# A nanobody against Vagococcus shikimate kinase: a case study in interface chemistry

The target was shikimate kinase from Vagococcus, possibly a single domain of the protein. Shikimate kinases use ATP to phosphorylate shikimate on the pathway to the aromatic amino acids.

Target sequence: MKQLTLIGFMGSGKSTTGQMLSKELGIPLLELDQMIEEETKMSIPDIFDLKGEAYFRELEHIVLIKSLNSRGVIATGGGILTNSKNVEQLKSTRNVIYLKGKDSTLIERIKNDSVNKRPLADTSTELEITKRLENRVNQYEEVADIIIEIENKSISEITLEIMNQLEEMKE

The site lay mostly on helices, with some loop residues at its edge. It mixed greasy side chains (L59, I62, V63, I65) with charged ones: the lysines K41, K51, K66 and K85, and the acids E39 and E58. Y55, H61 and several small polar residues completed it.

The binder was a nanobody, a single antibody domain that meets its target through three loops, CDR1 to CDR3, and sometimes through its framework. Residues are numbered sequentially along each chain.

Starting binder sequence: QVQLQESGGGLVQAGGSLRLSCAASGNTSSIDWMGWYRQAPGKEREFVAGIQGGKTYYADSVKGRFTISRDNAKNTVYLQMNSLKPEDTAVYYCAAVGSNLSELYWGQGTQVTVSS

Here is the predicted structure of the unmutated complex.
Amino acid sequence: MKQLTLIGFMGSGKSTTGQMLSKELGIPLLELDQMIEEETKMSIPDIFDLKGEAYFRELEHIVLIKSLNSRGVIATGGGILTNSKNVEQLKSTRNVIYLKGKDSTLIERIKNDSVNKRPLADTSTELEITKRLENRVNQYEEVADIIIEIENKSISEITLEIMNQLEEMKE
Amino acid sequence: QVQLQESGGGLVQAGGSLRLSCAASGNTSSIDWMGWYRQAPGKEREFVAGIQGGKTYYADSVKGRFTISRDNAKNTVYLQMNSLKPEDTAVYYCAAVGSNLSELYWGQGTQVTVSS
Repeated sequence: MKQLTLIGFMGSGKSTTGQMLSKELGIPLLELDQMIEEETKMSIPDIFDLKGEAYFRELEHIVLIKSLNSRGVIATGGGILTNSKNVEQLKSTRNVIYLKGKDSTLIERIKNDSVNKRPLADTSTELEITKRLENRVNQYEEVADIIIEIENKSISEITLEIMNQLEEMKE
Repeated sequence: QVQLQESGGGLVQAGGSLRLSCAASGNTSSIDWMGWYRQAPGKEREFVAGIQGGKTYYADSVKGRFTISRDNAKNTVYLQMNSLKPEDTAVYYCAAVGSNLSELYWGQGTQVTVSS
């Protein structure tokens, strides 16, 4: 039975890495944000606007539990560690993989995201992104079993590194 | 509002069994997810088992030993706990989430103590 969980800040490549891991390992990709949208029939922005953040965080928790009871590569949303129940659940879960990037790399990926492309933000927006990342790095490192540095690596290299480290953990 | 009442806790020898019950009352038509959580001394509350639409979910530590089931006519969820171990000792809480609501309802908890 194979299950692994990708965590990391926005721009860390969880979805893309998850897709390649899913193909290489022959197990489903479980994208939590997509599953939330499918279950509610609402976009995540609409959930926040119409139902509120507390509703989203409880549904996110339930969807994480359902995913952890399934075979697959779990790609989490950027706010997965906001709910302390998720922090505790992931601490007791094996094969949690943190895709760690430098601030500058993550900021560039966020700015160049073709799906959610935004004009280059002013300095205060970049500062806000950096501050959120710094506040979360300790939590990511606390829950992760494996930390992968993504700097200057292709998705193929990251995927191979993940698979090699999973093998070393007696898999 | 939804009210949850747990029962069935107690003291049991390792290897034994207990069956917990959680009855829901109040505006139960809005309940979608029901589940069991537990909190051991000095630890955070953790997920044990859940049920939604007849589909069941389990924490890895209890798979194969615990079984969750639901009687929709009675709005009651059960947790059958077999092959109990001392590390299963905890206060067990029933939880429910209503459809279209973000809140998680909690019961008051029932103590399960597994002696070696």

In the starting model, the binder's W33 in CDR1 lay against the target's I62, I65 and K66. In CDR2, Q52 hydrogen-bonded to K66 and Y57 rested on the same lysine. V97 in CDR3 touched I62. From the framework, Y37 hydrogen-bonded to H61, F47 met I65, and E44 sat near E88, a residue of like charge.

All structures and binding effects described here were calculated, not measured in a laboratory. Each variant was compared with the reference, meaning the best design up to that point, which was replaced only when a variant scored above it.

Variant 1. The substitution Y57A, in CDR2, scored below the reference in predicted binding, so the reference stayed. Y57 had lain against the target's K66. Alanine keeps only a stub of that side chain, and the model could not place the variant reliably, so no new contacts could be read. The likely cost was the loss of a broad aromatic surface beside the lysine.

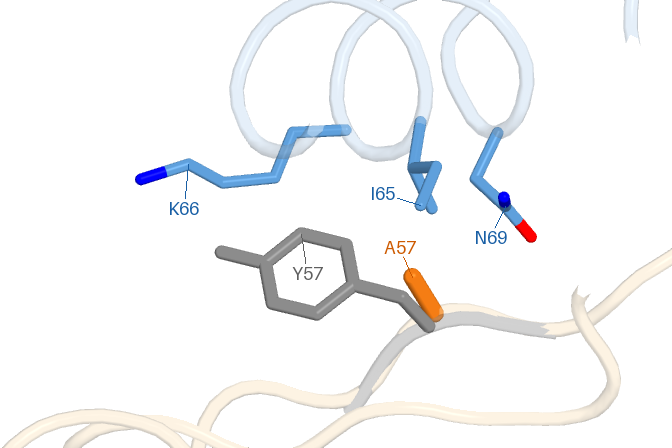
Y57A laid onto the earlier design's pose, near target residues I65, K66 and N69; the old side chain is gray, the new one orange and the target's residues blue. Throughout, dashed lines are the polar contacts of just the one model drawn; the text goes by what most predictions agree on, which may be fewer bonds.

Variant 2. At W33 in CDR1, the substitution W33Q also scored below the reference and was not kept. The tryptophan had covered I62 and I65 and reached K66. Glutamine is smaller and polar, and again the model settled on no dependable placement. A plausible reason is that glutamine could not replace the large greasy surface that tryptophan offered to the two isoleucines.

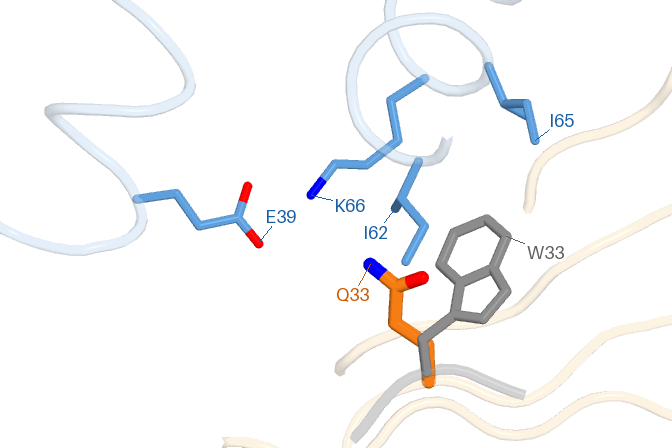
W33Q laid onto the earlier design's pose, near target residues E39, I62, I65 and K66.

Variant 3. Q52Y, in CDR2, was predicted to bind less well than the reference, which was retained. Q52 had hydrogen-bonded to K66. Tyrosine brought an aromatic ring and more bulk, but its position was not predicted with confidence. Perhaps the larger side chain did not fit where glutamine had met the lysine, although no contacts were available to test that idea.

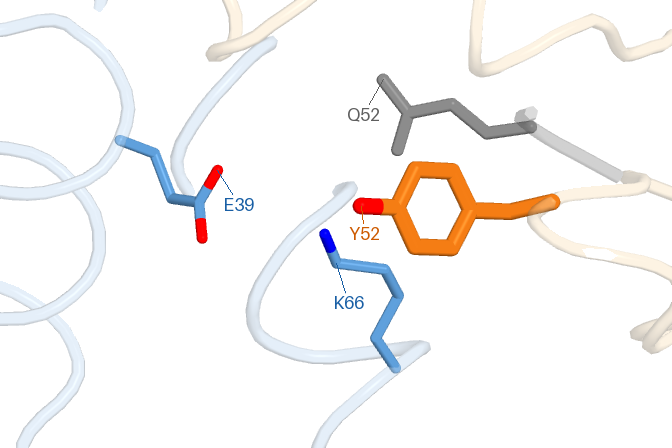
Q52Y near target residues E39 and K66.

Variant 4. The substitution Y57D returned to the position of the first variant, and it too scored below the reference, which remained in place. Aspartate carries a negative charge that might have been expected to suit the positive K66. The model nevertheless gave no trustworthy pose. Together with Y57A, this suggests that the aromatic surface mattered here and that a short acid did not make up for its loss.

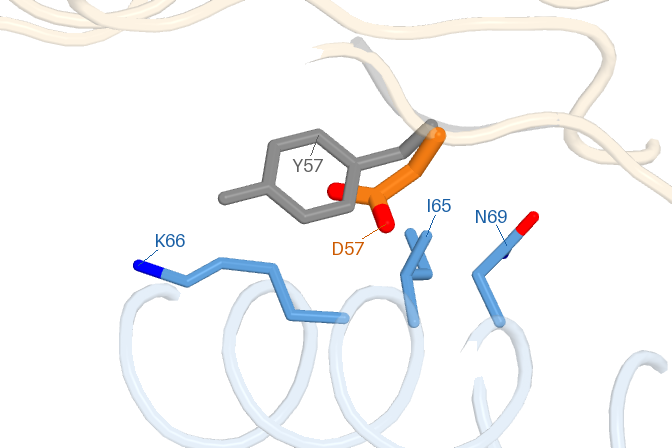
Y57D laid onto the earlier design's pose, near target residues I65, K66 and N69.

Variant 5. S102D, in CDR3, scored below the reference and was set aside. S102 had made only slight contact with the target's A54 and Y55. Aspartate is larger and charged, and the variant could not be positioned confidently. With so little contact beforehand and none readable afterward, the contacts do not explain the result.

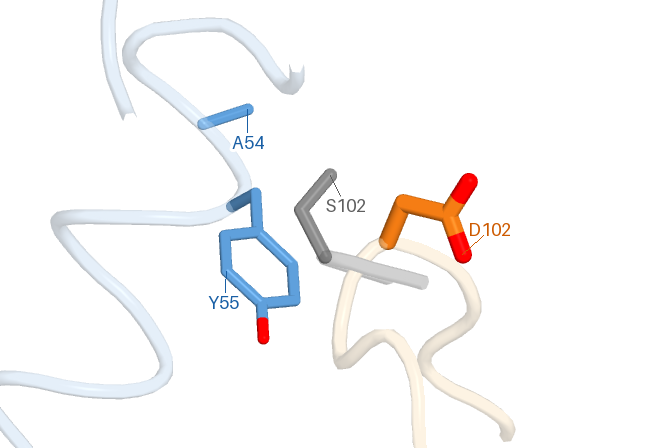
S102D laid onto the earlier design's pose, near target residues A54 and Y55.

Variant 6. The substitution G98T, in CDR3, scored above the reference and became the new one. Neither G98 nor T98 held a steady contact with the target, so the gain did not come from a visible new touch at this position. Changes appeared elsewhere: the binder's L101 met L59 and its backbone hydrogen-bonded to Y55, while E44 met S84. Threonine is bulkier than glycine and usually leaves a loop less flexible, which may have helped, but the contacts do not establish it.

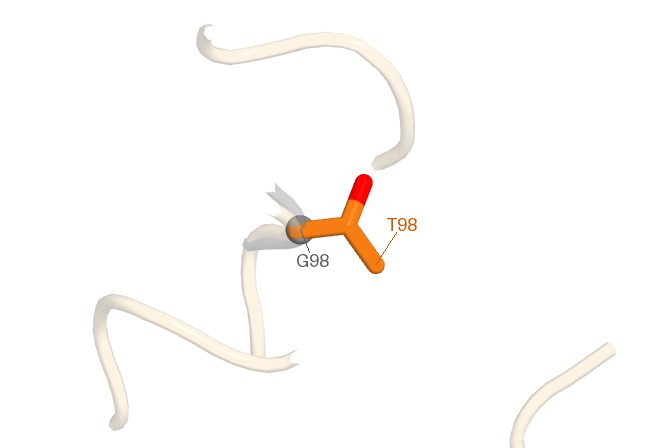
G98T, with the old binder laid onto the new pose; no target residue is close enough to be drawn.

Variant 7. L101I, in CDR3 and now built on the T98 reference, scored far below it and was not carried forward. L101 had lain against E39, T40 and L59, and its backbone had hydrogen-bonded to Y55. Isoleucine has the same atoms as leucine and is similarly greasy, but it branches at a different point. The model found no reliable pose, which hints that side-chain shape, as well as greasiness, mattered here.

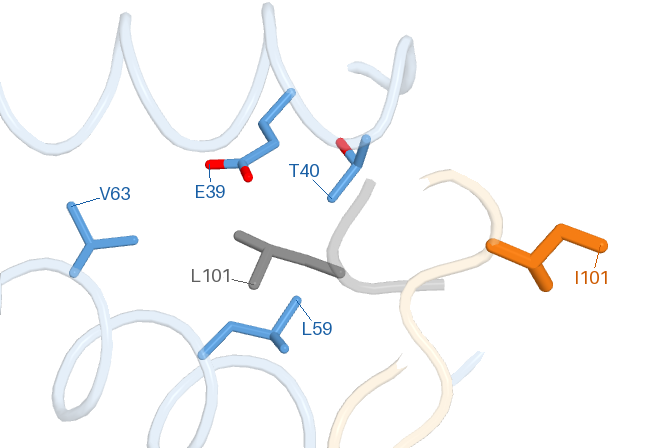
L101I laid onto the earlier design's pose, near target residues E39, T40, L59 and V63.

Variant 8. One position earlier in the loop, N100S scored below the reference, which was unchanged. N100 had brushed E39 and T40, and S100 did the same. Serine is shorter than asparagine and has no amide group, but the modelled contacts were alike before and after, so they give no account of the drop.

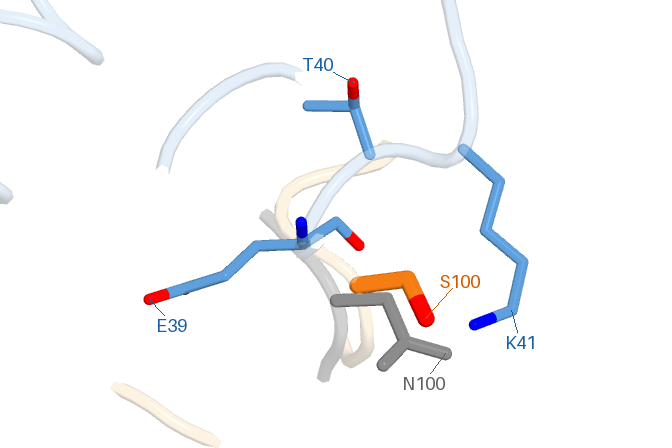
N100S near target residues E39, T40 and K41.

Variant 9. L101S scored far below the reference and was discarded. It replaced the greasy leucine that faced E39, T40 and L59 with a small polar side chain, and no confident placement resulted. Serine could offer little to L59, a probable reason for the loss. The failure of isoleucine at the same position suggests, however, that greasiness alone was not enough.

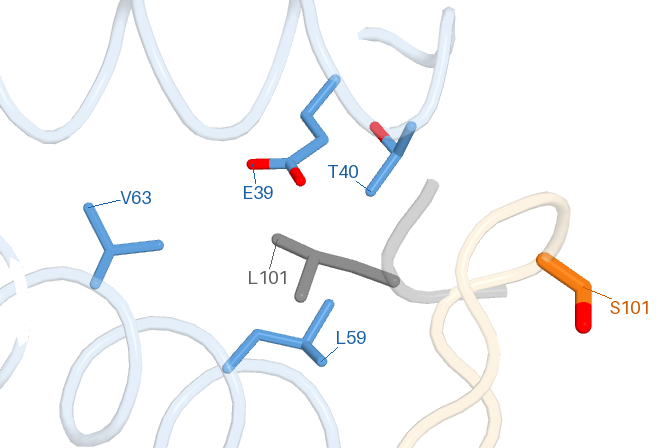
L101S laid onto the earlier design's pose, near target residues E39, T40, L59 and V63.

Variant 10. The substitution Q52E, in CDR2, scored far above the reference and took its place. Q52 had by then only grazed K66. E52 rested against that lysine and formed a salt bridge with it, while E44 lost its contact with S84. The opposite charges of glutamate and lysine offer a straightforward explanation for the predicted gain.

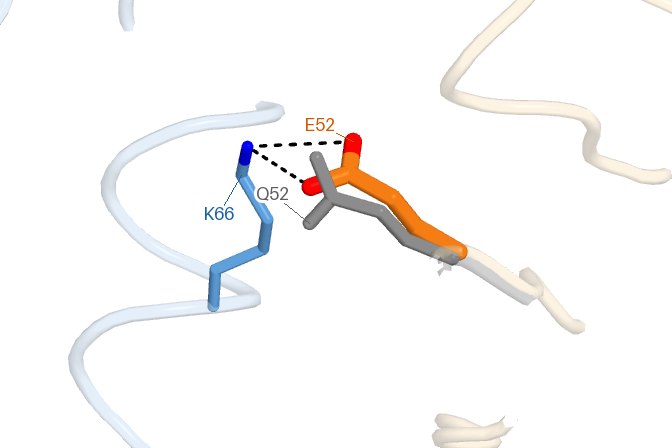
Q52E near target residue K66.

Variant 11. L101I was tried again, this time on the reference carrying E52, and once more it scored far below and was dropped. Here the model did produce contacts. I101 kept L59 but lost E39, T40 and the backbone hydrogen bond to Y55. Other contacts vanished too: E52 against K66, D60 against S92, and the S102 backbone hydrogen bond to K51. The repeat supports the inference that leucine's shape suited this spot better than isoleucine's.

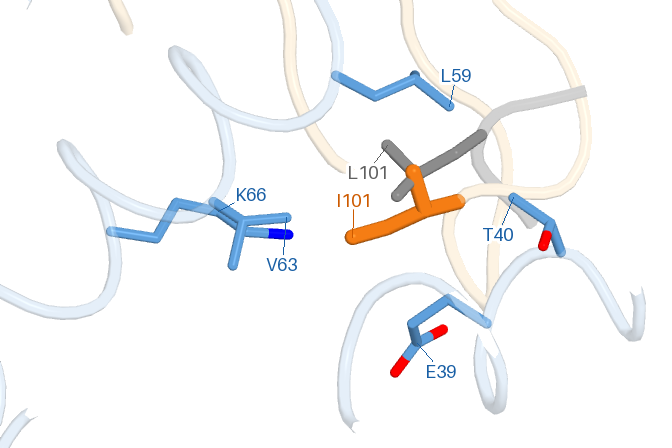
L101I on the later reference, near target residues E39, T40, L59, V63 and K66.

Variant 12. N100Y, in CDR3, scored below the reference, which stayed as it was. N100 had touched E39, whereas Y100 lay against K41. E44 regained S84, but D60 lost S92 and L104 lost Y55. The binder's E46 and E52 also came near the target's E88 and E39, respectively, placing like charges together. Those unfavorable pairings may have contributed to the lower prediction.

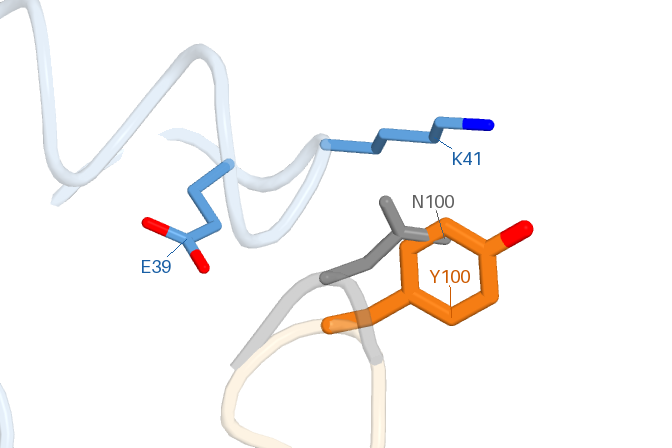
N100Y near target residues E39 and K41.

Variant 13. The substitution E52A scored far below the reference and was rejected. It removed the salt bridge to K66, leaving A52 barely in contact with the lysine, and D32 came near E39, another acid. Since alanine has no charge, the result supports the view that E52 helped largely through its attraction to K66.

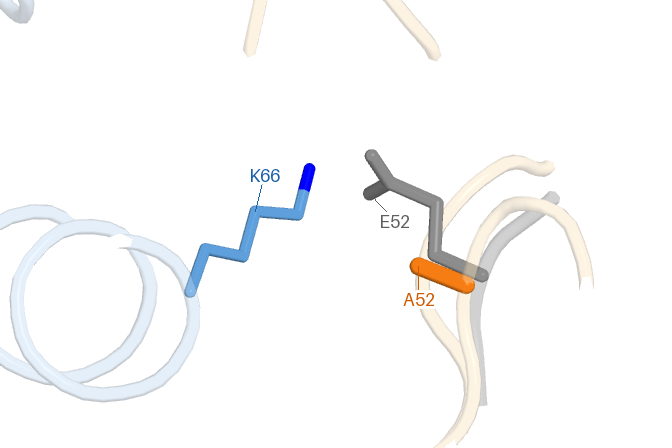
E52A near target residue K66.

Variant 14. S102I, in CDR3, scored far below the reference and went no further. The backbone at position 102 hydrogen-bonded to K51 and Y55 both before and after the substitution, so these contacts do not explain the fall. Isoleucine is much bulkier and greasier than serine, and either property may have been unwelcome.

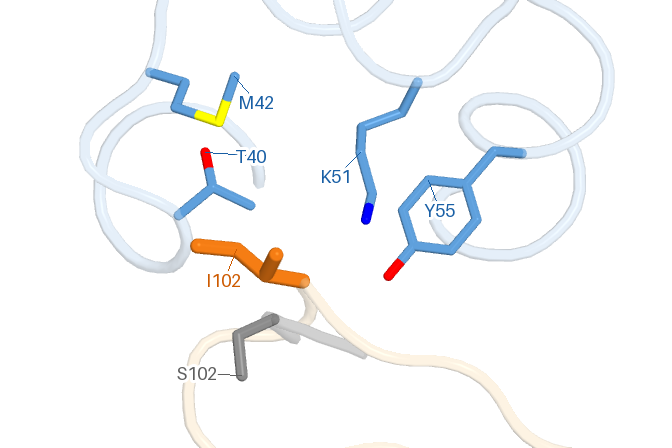
S102I near target residues T40, M42, K51 and Y55.

Variant 15. V97W, in CDR3, scored above the reference and replaced it. V97 had touched only I62, while W97 spread across Y55, E58, L59 and I62. L101 also gained I62, and E44 gained S84. In exchange, W33 and E52 no longer lay against K66, and F47 lost H61. The wide aromatic surface of tryptophan probably outweighed those losses.

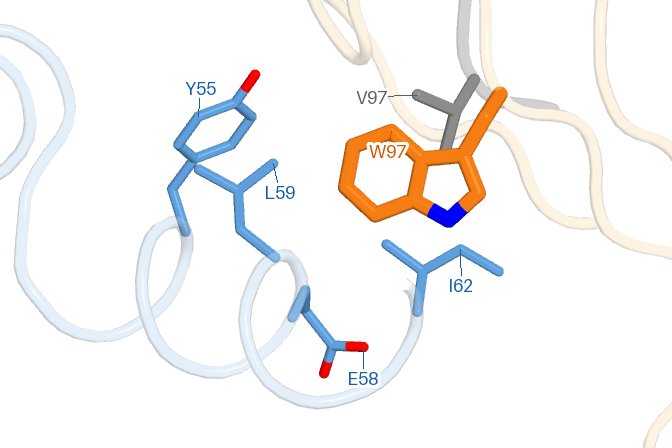
V97W near target residues Y55, E58, L59 and I62.

The best design overall was therefore the one carrying G98T, Q52E and V97W, and it scored far above the starting binder in predicted binding.

Final binder sequence: QVQLQESGGGLVQAGGSLRLSCAASGNTSSIDWMGWYRQAPGKEREFVAGIEGGKTYYADSVKGRFTISRDNAKNTVYLQMNSLKPEDTAVYYCAAWTSNLSELYWGQGTQVTVSS

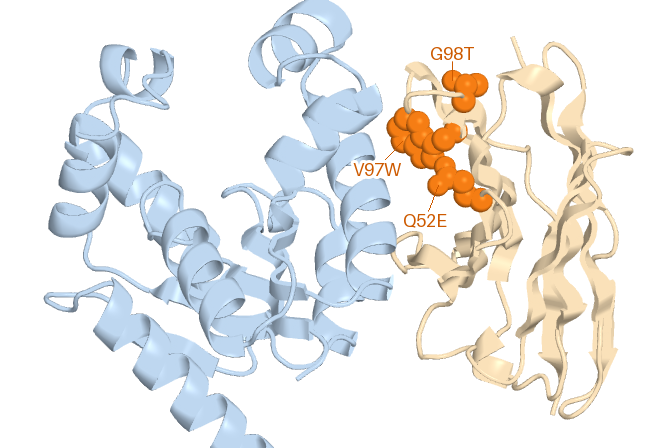
The whole final complex, with the target in pale blue, the binder in pale orange and the side chains that differ from the start shown as orange spheres.

What this target wanted from a binder, according to the predictions, was greasy and aromatic surface over its helices, with a negative charge placed at K66. In the final model, W97 covered Y55, E58, L59 and I62, and W33 also met I62. The predictions favored a large aromatic side chain at 97, and at 33 they favored tryptophan over glutamine, the only alternative tried.

Position 52 called for an acid. Glutamate kept its salt bridge to K66 in the final model, while glutamine, tyrosine and alanine all fared worse. Charge was not a universal remedy, though: at position 57, near the same lysine, tyrosine was preferred to both aspartate and alanine.

Position 101 favored leucine in particular, since serine and even isoleucine brought large predicted losses. At 102, serine was preferred to aspartate and isoleucine, so a small side chain looked safest, with the backbone supplying the hydrogen bonds to K51 and Y55. Asparagine was the best of the three residues tried at 100, and threonine was better than glycine at 98, but the contacts did not settle why in either case.

Y37, F47 and E44 also touched the target in the final model, at H61 and K85, I65, and S84, respectively. They were never varied, so their importance remains untested. The predictions advised against trimming the aromatic residues at 33 and 57, removing the charge at 52, altering the shape of leucine at 101, adding bulk at 102, and bringing further acids close to E39 or E88.